Interviewer: This site on a bacterial HEPN domain-containing protein mixes hydrophobic side chains with charged ones, so a binder has to cover the oily patches without stranding charges away from water.

The target sequence is: MDREEYERWLAQAKHTLASAERDAEEGDYDWASFKAQQAGEYALKGLLRGLGQAAHGHSLKRLLSVLEGTGVAIPPELLESAQELDIHYVPARYPDAYPEGSPFEFYNAKRAREALEAARRILTWVEDAWRAL

The starting minibinder is: SSLEELRRHMYRMGERIIADYEREHGRTPTQEEALAFQLKKGVARKAEKLGGEENVSPEQREDLRSIFNIFLDVAYGQ

This is the structural model for those sequences.
């Protein structure tokens, strides 16, 4: 197991989540939601790299699938959180996918809060999973 | 809810990929076939903007792959 890789990625995940929380407090709900997805990505990559596994791509659902292939049990509610967060990757990275004038309609305080909660669930689960190894 | 609306938009984008494939190939794609089809188109479009395929980085390809997987995961009920 590679503790240094795990700790480096998890530190980045926590830093990113703190930034997302500040964005939500400032009313930047789209940025908060995107950063929540990014925090989840860094946390899952940290666990995979700590296990000596390759960690590619930006989909949390797909990263969990790779992790499941190593023998780690994935709770269904964690998979649901990952799928929901993955939606927030698209507006920030592929704005051309949206009809004219659409993306900002999807973001508000409730959406950002839900994204932050999902990201916290993933980070907590990753820490617990690492501790149990 | 706003999450439900966002999911519906992702579903429509994935369905468009599937429909475009069906128009060109005359059959319904598997999820892997739809991804490969759309990724080829997305990379070609990016390459045109950058002046050639050699200018599309591995990171840019992975961005596109992740995005199209998200659309298709929603459309295929994943």
């Amino acid at each position: 197991m590679d503790r240094e890789e795990y700790e480096r990625w998890l530190a980045q995940a926590k830093h990113t989540l703190a930034s997302a929380e500040r964005d939500a407090e400032e009313g930047d709900y789209d940025w908060a939601s995107f950063k929540a997805q990014q925090a989840g990505e860094y946390a899952l990559k940290g666990l995979l790299r700590g296990l000596g596994q390759a960690a590619h791509g930006h989909s949390l659902k797909r990263l969990l699938s790779v992790l499941e292939g190593t023998g780690v049990a994935i709770p269904p509610e964690l998979l649901e959180s990952a799928q929901e967060l993955d939606i927030h990757y698209v507006p920030a990275r592929y704005p051309d996918a949206y009809p004219e004038g659409s993306p900002f309609e999807f973001y508000n305080a409730k959406r950002a809060r839900e994204a932050l909660e999902a990201a916290r669930r993933i980070l907590t689960w990753v820490e617990d999973a690492w501790r149990a190894l | 809810s706003s999450l439900e609306e966002l999911r519906r938009h992702m579903y429509r984008m994935g369905e468009r990929i599937i429909a475009d494939y069906e128009r060109e190939h005359g059959r319904t794609p598997t999820q892997e076939e739809a991804l490969a089809f759309q990724l080829k188109k997305g990379v070609a479009r990016k390459a045109e903007k950058l002046g050639g395929e050699e200018n599309v980085s591995p990171e840019q390809r992975e961005d596109l792959r992740s995005i199209f997987n998200i659309f298709l995961d929603v459309a295929y009920g994943q």

How are its mutants compared?

Designer: Each is compared with the template, the best design so far. Structures and binding outcomes alike are computed, not measured.

Interviewer: What does Arg65→Asp do in the binder's third helix?

Designer: Predicted affinity increases, and this mutant becomes the template. Arg65 has no steady partner, whereas Asp65 forms a salt bridge with the target's Arg62, so charge complementarity probably helps. Meanwhile, binder Asp73 loses its bridge to that arginine, and binder Glu62 gains contact with target His56.

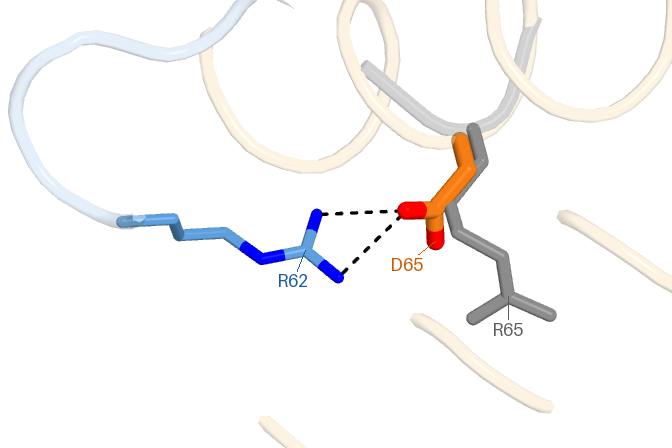
Arg65→Asp beside target Arg62, with the old side chain gray, the new one orange and the target's residues blue. Here and below, any dashes link polar atoms that lie close in one sampled model; the text goes by what most predictions agree on, which may be fewer bonds.

Interviewer: And Ser2→Tyr, in the binder's opening loop?

Designer: That mutant is predicted to bind more weakly. Serine touches target Phe106 and hydrogen-bonds to its backbone. Tyrosine touches target Phe106 and Tyr107 but lacks the bond, which the added contact apparently cannot replace.

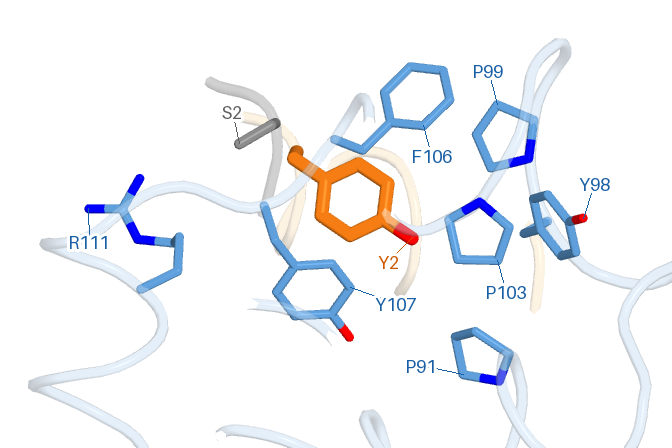
Ser2→Tyr with target residues including Phe106, Tyr107 and Arg111.

Interviewer: What about Ser66→Arg, in the third helix?

Designer: The predicted effect is negative. Serine sits against target His58 and hydrogen-bonds to its backbone. Arginine may be too long for that spot, but the mutant cannot be placed reliably, so its contacts are unknown.

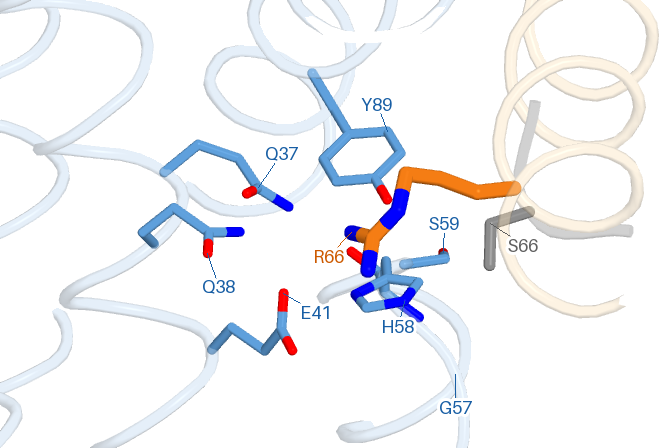
Ser66→Arg laid onto the earlier design's pose, near target Gly57, His58 and Ser59.

Interviewer: How does Ile70→Leu fare, a turn further along?

Designer: Predicted affinity decreases sharply. Isoleucine nestles against the target's Asp86, Tyr89 and Val90. Leucine is the same size but branches differently, so shape may matter here, though there is no trustworthy structure of this mutant to show how.

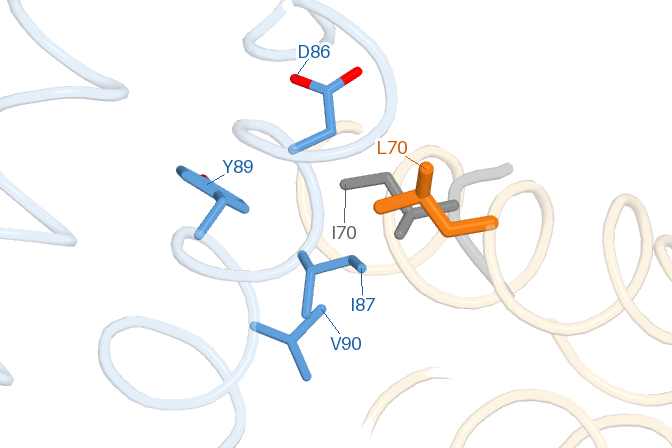
Ile70→Leu with target Asp86, Ile87, Tyr89 and Val90.

Interviewer: Back at binder position 65, what does Asp65→Trp do?

Designer: It is predicted to be harmful, so aspartate stays. Tryptophan lies against target Arg62 but cannot form the salt bridge, which suggests that opposite charge is worth more here than a large ring.

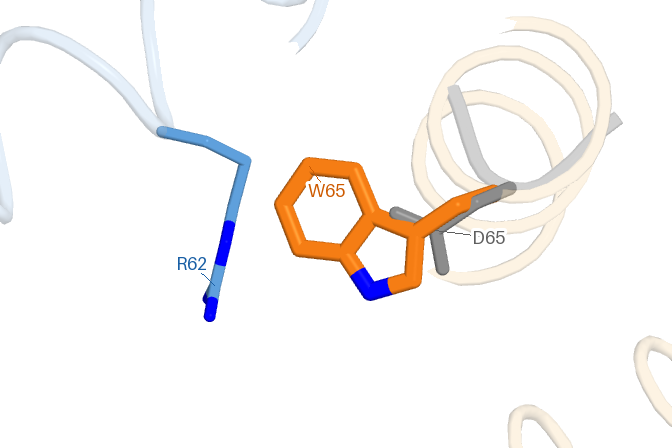
Asp65→Trp beside target Arg62.

Interviewer: And Glu62→Ser, earlier in that helix?

Designer: By the model, this mutant is less likely to bind. Glutamate rests against His56 and Gly57 in a target loop and hydrogen-bonds to the glycine's backbone. Serine is probably too short to do likewise, although the mutant's placement is uncertain.

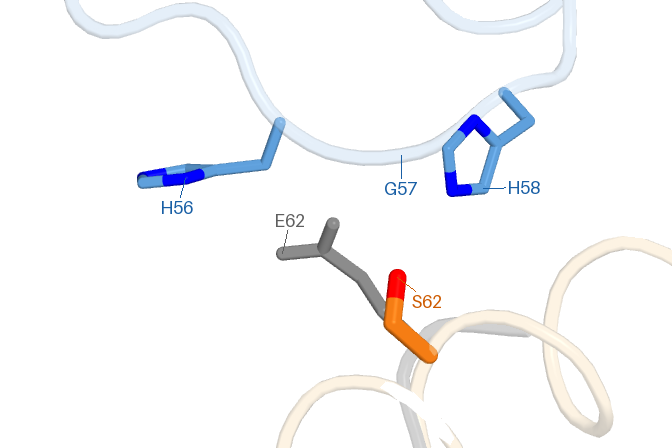
Glu62→Ser with target His56, Gly57 and His58.

Interviewer: What happens with Ser66→Glu?

Designer: Predicted affinity decreases. Glutamate keeps the bond to target His58's backbone and also touches Gly57. Other contacts appear, including a salt bridge from binder Arg16 to target Glu100, but binder Glu62 loses its hold on target His56 and Gly57. The longer side chain may displace its neighbour.

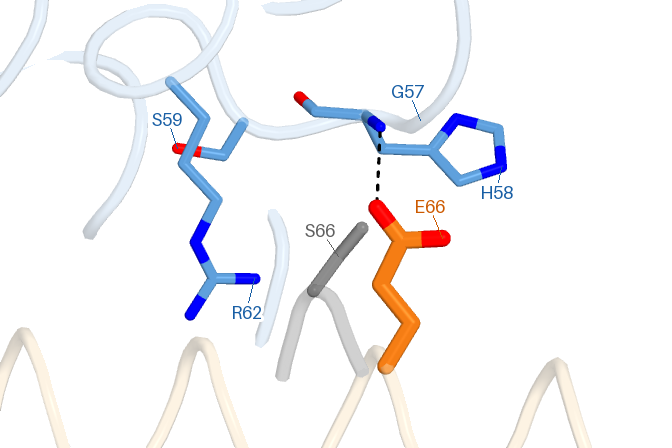
Ser66→Glu with target Gly57, His58, Ser59 and Arg62.

Interviewer: What of Asp73→Trp, further down the third helix?

Designer: The mutant is predicted to bind more weakly. Aspartate only grazes target Lys61, while tryptophan makes fuller contact. Losing a negative charge beside that lysine may outweigh the extra packing.

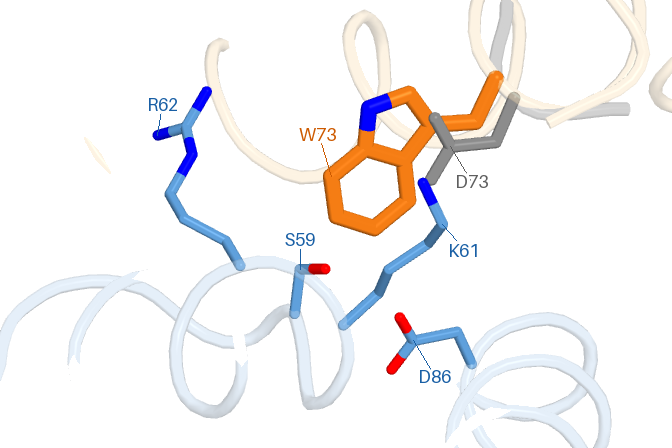
Asp73→Trp with target Ser59, Lys61, Arg62 and Asp86.

Interviewer: In the binder's first helix, how about Met10→Arg?

Designer: The predicted effect is strongly negative. Methionine covers the target's hydrophobic Ile87 and Val90, where burying a charge would plausibly be costly. That remains an inference, because the mutant has no dependable modelled arrangement.

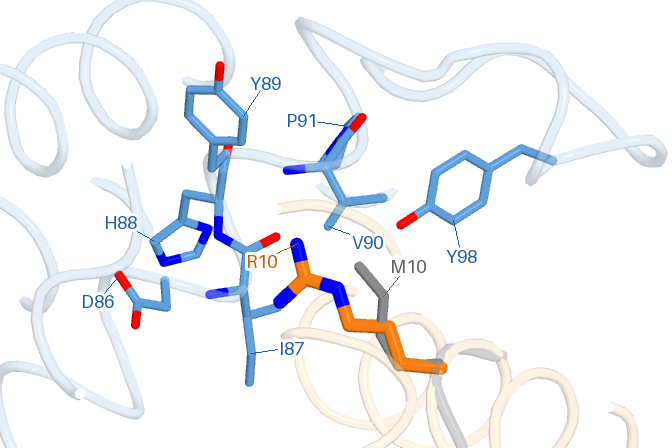
Met10→Arg laid onto the earlier design's pose, near target Ile87, Val90 and Tyr98.

Interviewer: And Asp63→Glu, in the third helix?

Designer: This mutant is predicted to bind more tightly and becomes the template. Both acids touch and hydrogen-bond to target Tyr89 and form a salt bridge with target Arg93. Glutamate also lies along that arginine, so its extra methylene may improve the fit, even though binder Gln78 loses its backbone hydrogen bond to target Gln83.

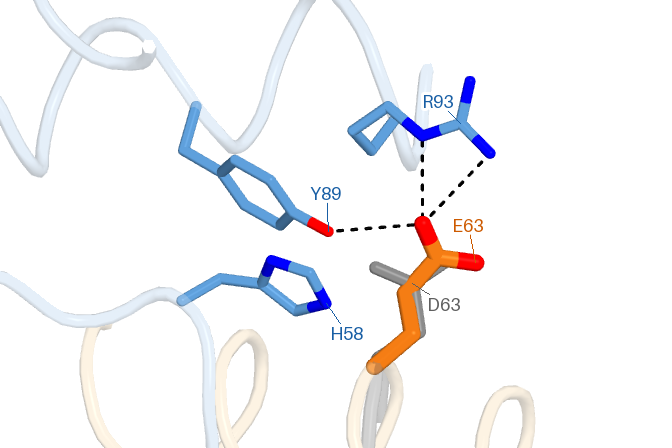
Asp63→Glu with target His58, Tyr89 and Arg93.

Interviewer: What does Glu62→Leu do?

Designer: It is predicted to be harmful. Leucine merely brushes target Gly57 and His58, giving up glutamate's His56 contact and its bond to the Gly57 backbone. Taken with the serine mutant, this suggests the position needs both reach and a polar tip.

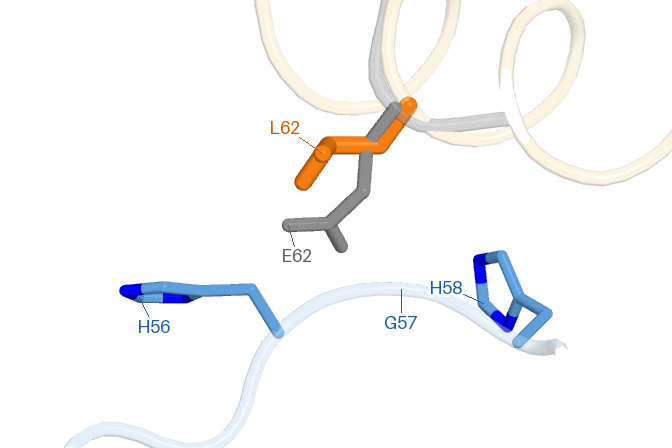
Glu62→Leu with target His56, Gly57 and His58.

Interviewer: How about Leu3→Arg, at the start of the first helix?

Designer: Predicted affinity is about the same, and the template stays. Leucine touches target Ile87 and Arg111. Arginine keeps the Arg111 contact and hydrogen-bonds to it through its own backbone, but brings like charges together. Binder Ser2 and Leu6 also lose contact with target Phe106 and Ile87, respectively, so gains and losses may cancel.

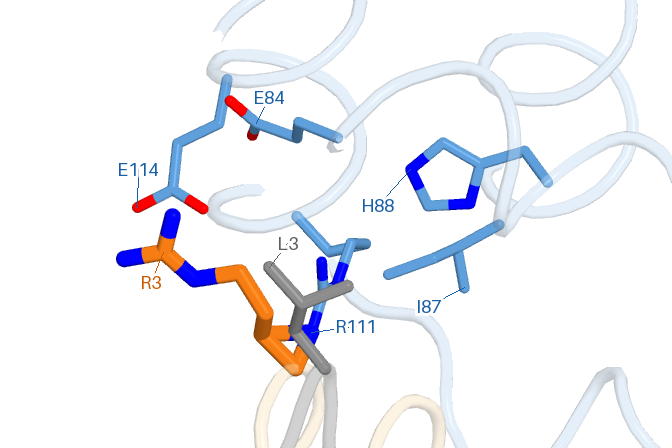
Leu3→Arg with target residues including Glu84, Ile87 and Arg111.

Interviewer: And Met10→Ile?

Designer: It is predicted to be helpful and is carried forward. Isoleucine keeps methionine's contacts with target Ile87 and Val90 but drops one with Pro91, while binder Ser2 gains a hydrogen bond to target Arg111. A less flexible hydrophobic side chain may suit this patch, though the contacts do not establish why.

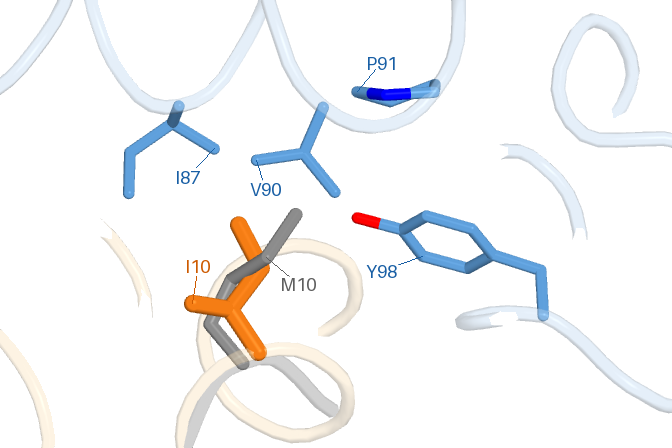
Met10→Ile with target Ile87, Val90, Pro91 and Tyr98.

Interviewer: What happens with Phe71→Ile, in the third helix?

Designer: Predicted affinity increases, so the edit joins the template. Isoleucine still meets target Val90 and Tyr94 but no longer reaches Ala97. Binder His9 and Ile70 gain contacts with target Pro99 and Ser59, respectively, while binder Ser2 loses its bond to target Arg111. The smaller side chain perhaps lets the helices settle differently.

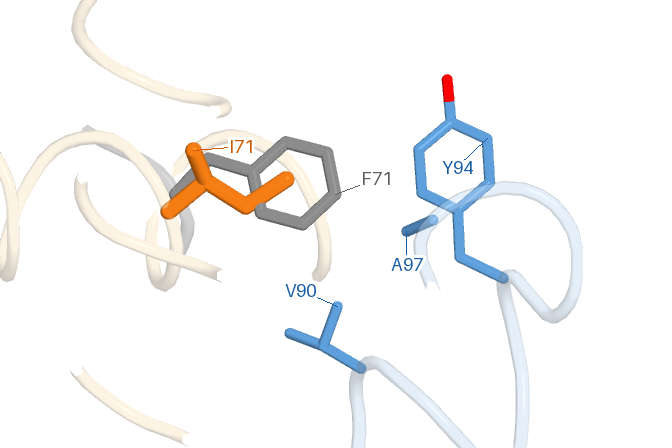
Phe71→Ile with target Val90, Tyr94 and Ala97.

Interviewer: What about Leu3→Ile?

Designer: It is predicted to be harmless but no real gain, so leucine stays. In this template, leucine only skims target Glu84, Ile87, His88 and Arg111, whereas isoleucine leans on Arg111. The position seems tolerant.

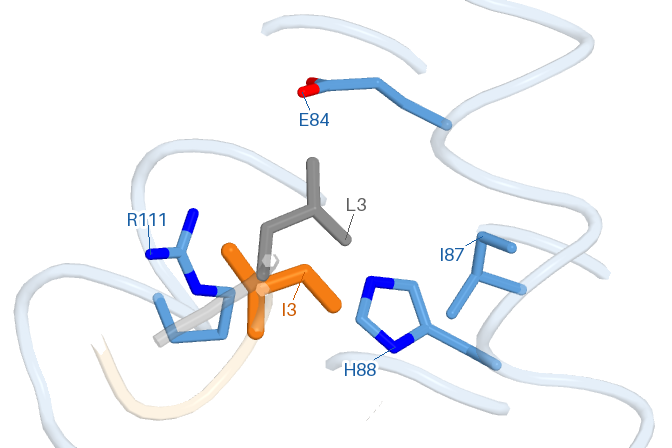
Leu3→Ile with target Glu84, Ile87, His88 and Arg111.

Interviewer: How does Ile70→Leu fare on the current template?

Designer: It is again predicted to bind far more weakly, and isoleucine stays. Both side chains touch target Ser59, Asp86, Tyr89 and Val90, so the contacts do not explain the drop. The repeated result suggests a preference for isoleucine's shape.

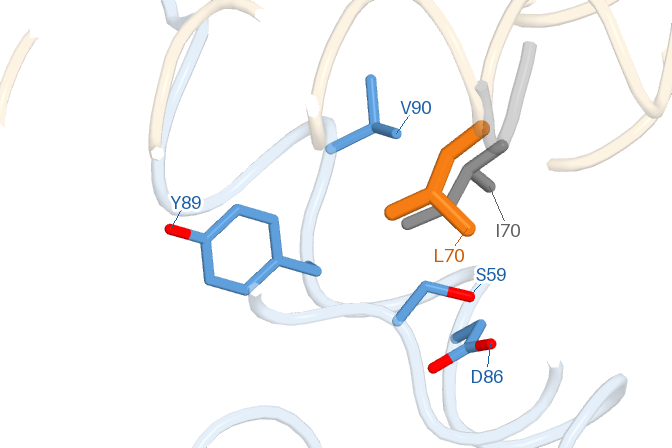
Ile70→Leu with target Ser59, Asp86, Tyr89 and Val90.

Interviewer: Which design comes out best overall?

Designer: The one carrying Met10→Ile + Asp63→Glu + Arg65→Asp + Phe71→Ile. It is predicted to bind far more tightly than the start, with a confidently modelled interface.

Its sequence is: SSLEELRRHIYRMGERIIADYEREHGRTPTQEEALAFQLKKGVARKAEKLGGEENVSPEQREELDSIFNIILDVAYGQ

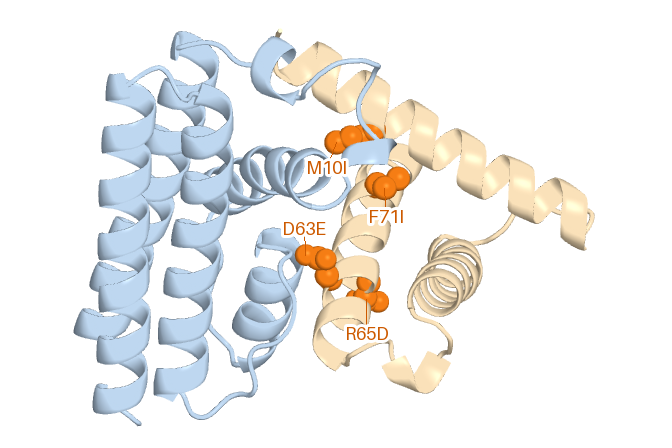
The whole final complex, with the target pale blue, the binder pale orange and side chains that differ from the start as orange spheres.

Interviewer: So what does this target want from a binder?

Designer: The predictions favor a hydrophobic centre, with isoleucines at binder positions 10, 70 and 71 gathered around target Val90. Binder Leu6 adds contact with target Ile87 and Tyr98, and binder Ile67 and Phe68 with target Tyr94, though no mutant tests those three.

Around that centre, they favor polar side chains of suitable length: binder Glu62 and a small Ser66 to hydrogen-bond with the target's loop backbone, and binder Glu63 to engage target Tyr89 and Arg93. Aspartates are preferred at binder positions 65 and 73, near the target's Lys61 and Arg62. In the final complex Asp73 makes the salt bridges to both, so Asp65's advantage may lie in local charge more than in a fixed pairing.

Binder position 3 tolerates the changes tried. The predictions disfavor tyrosine at 2, serine or leucine at 62, long side chains at 66 and tryptophan at 65 or 73, and most strongly arginine at 10 and leucine at 70.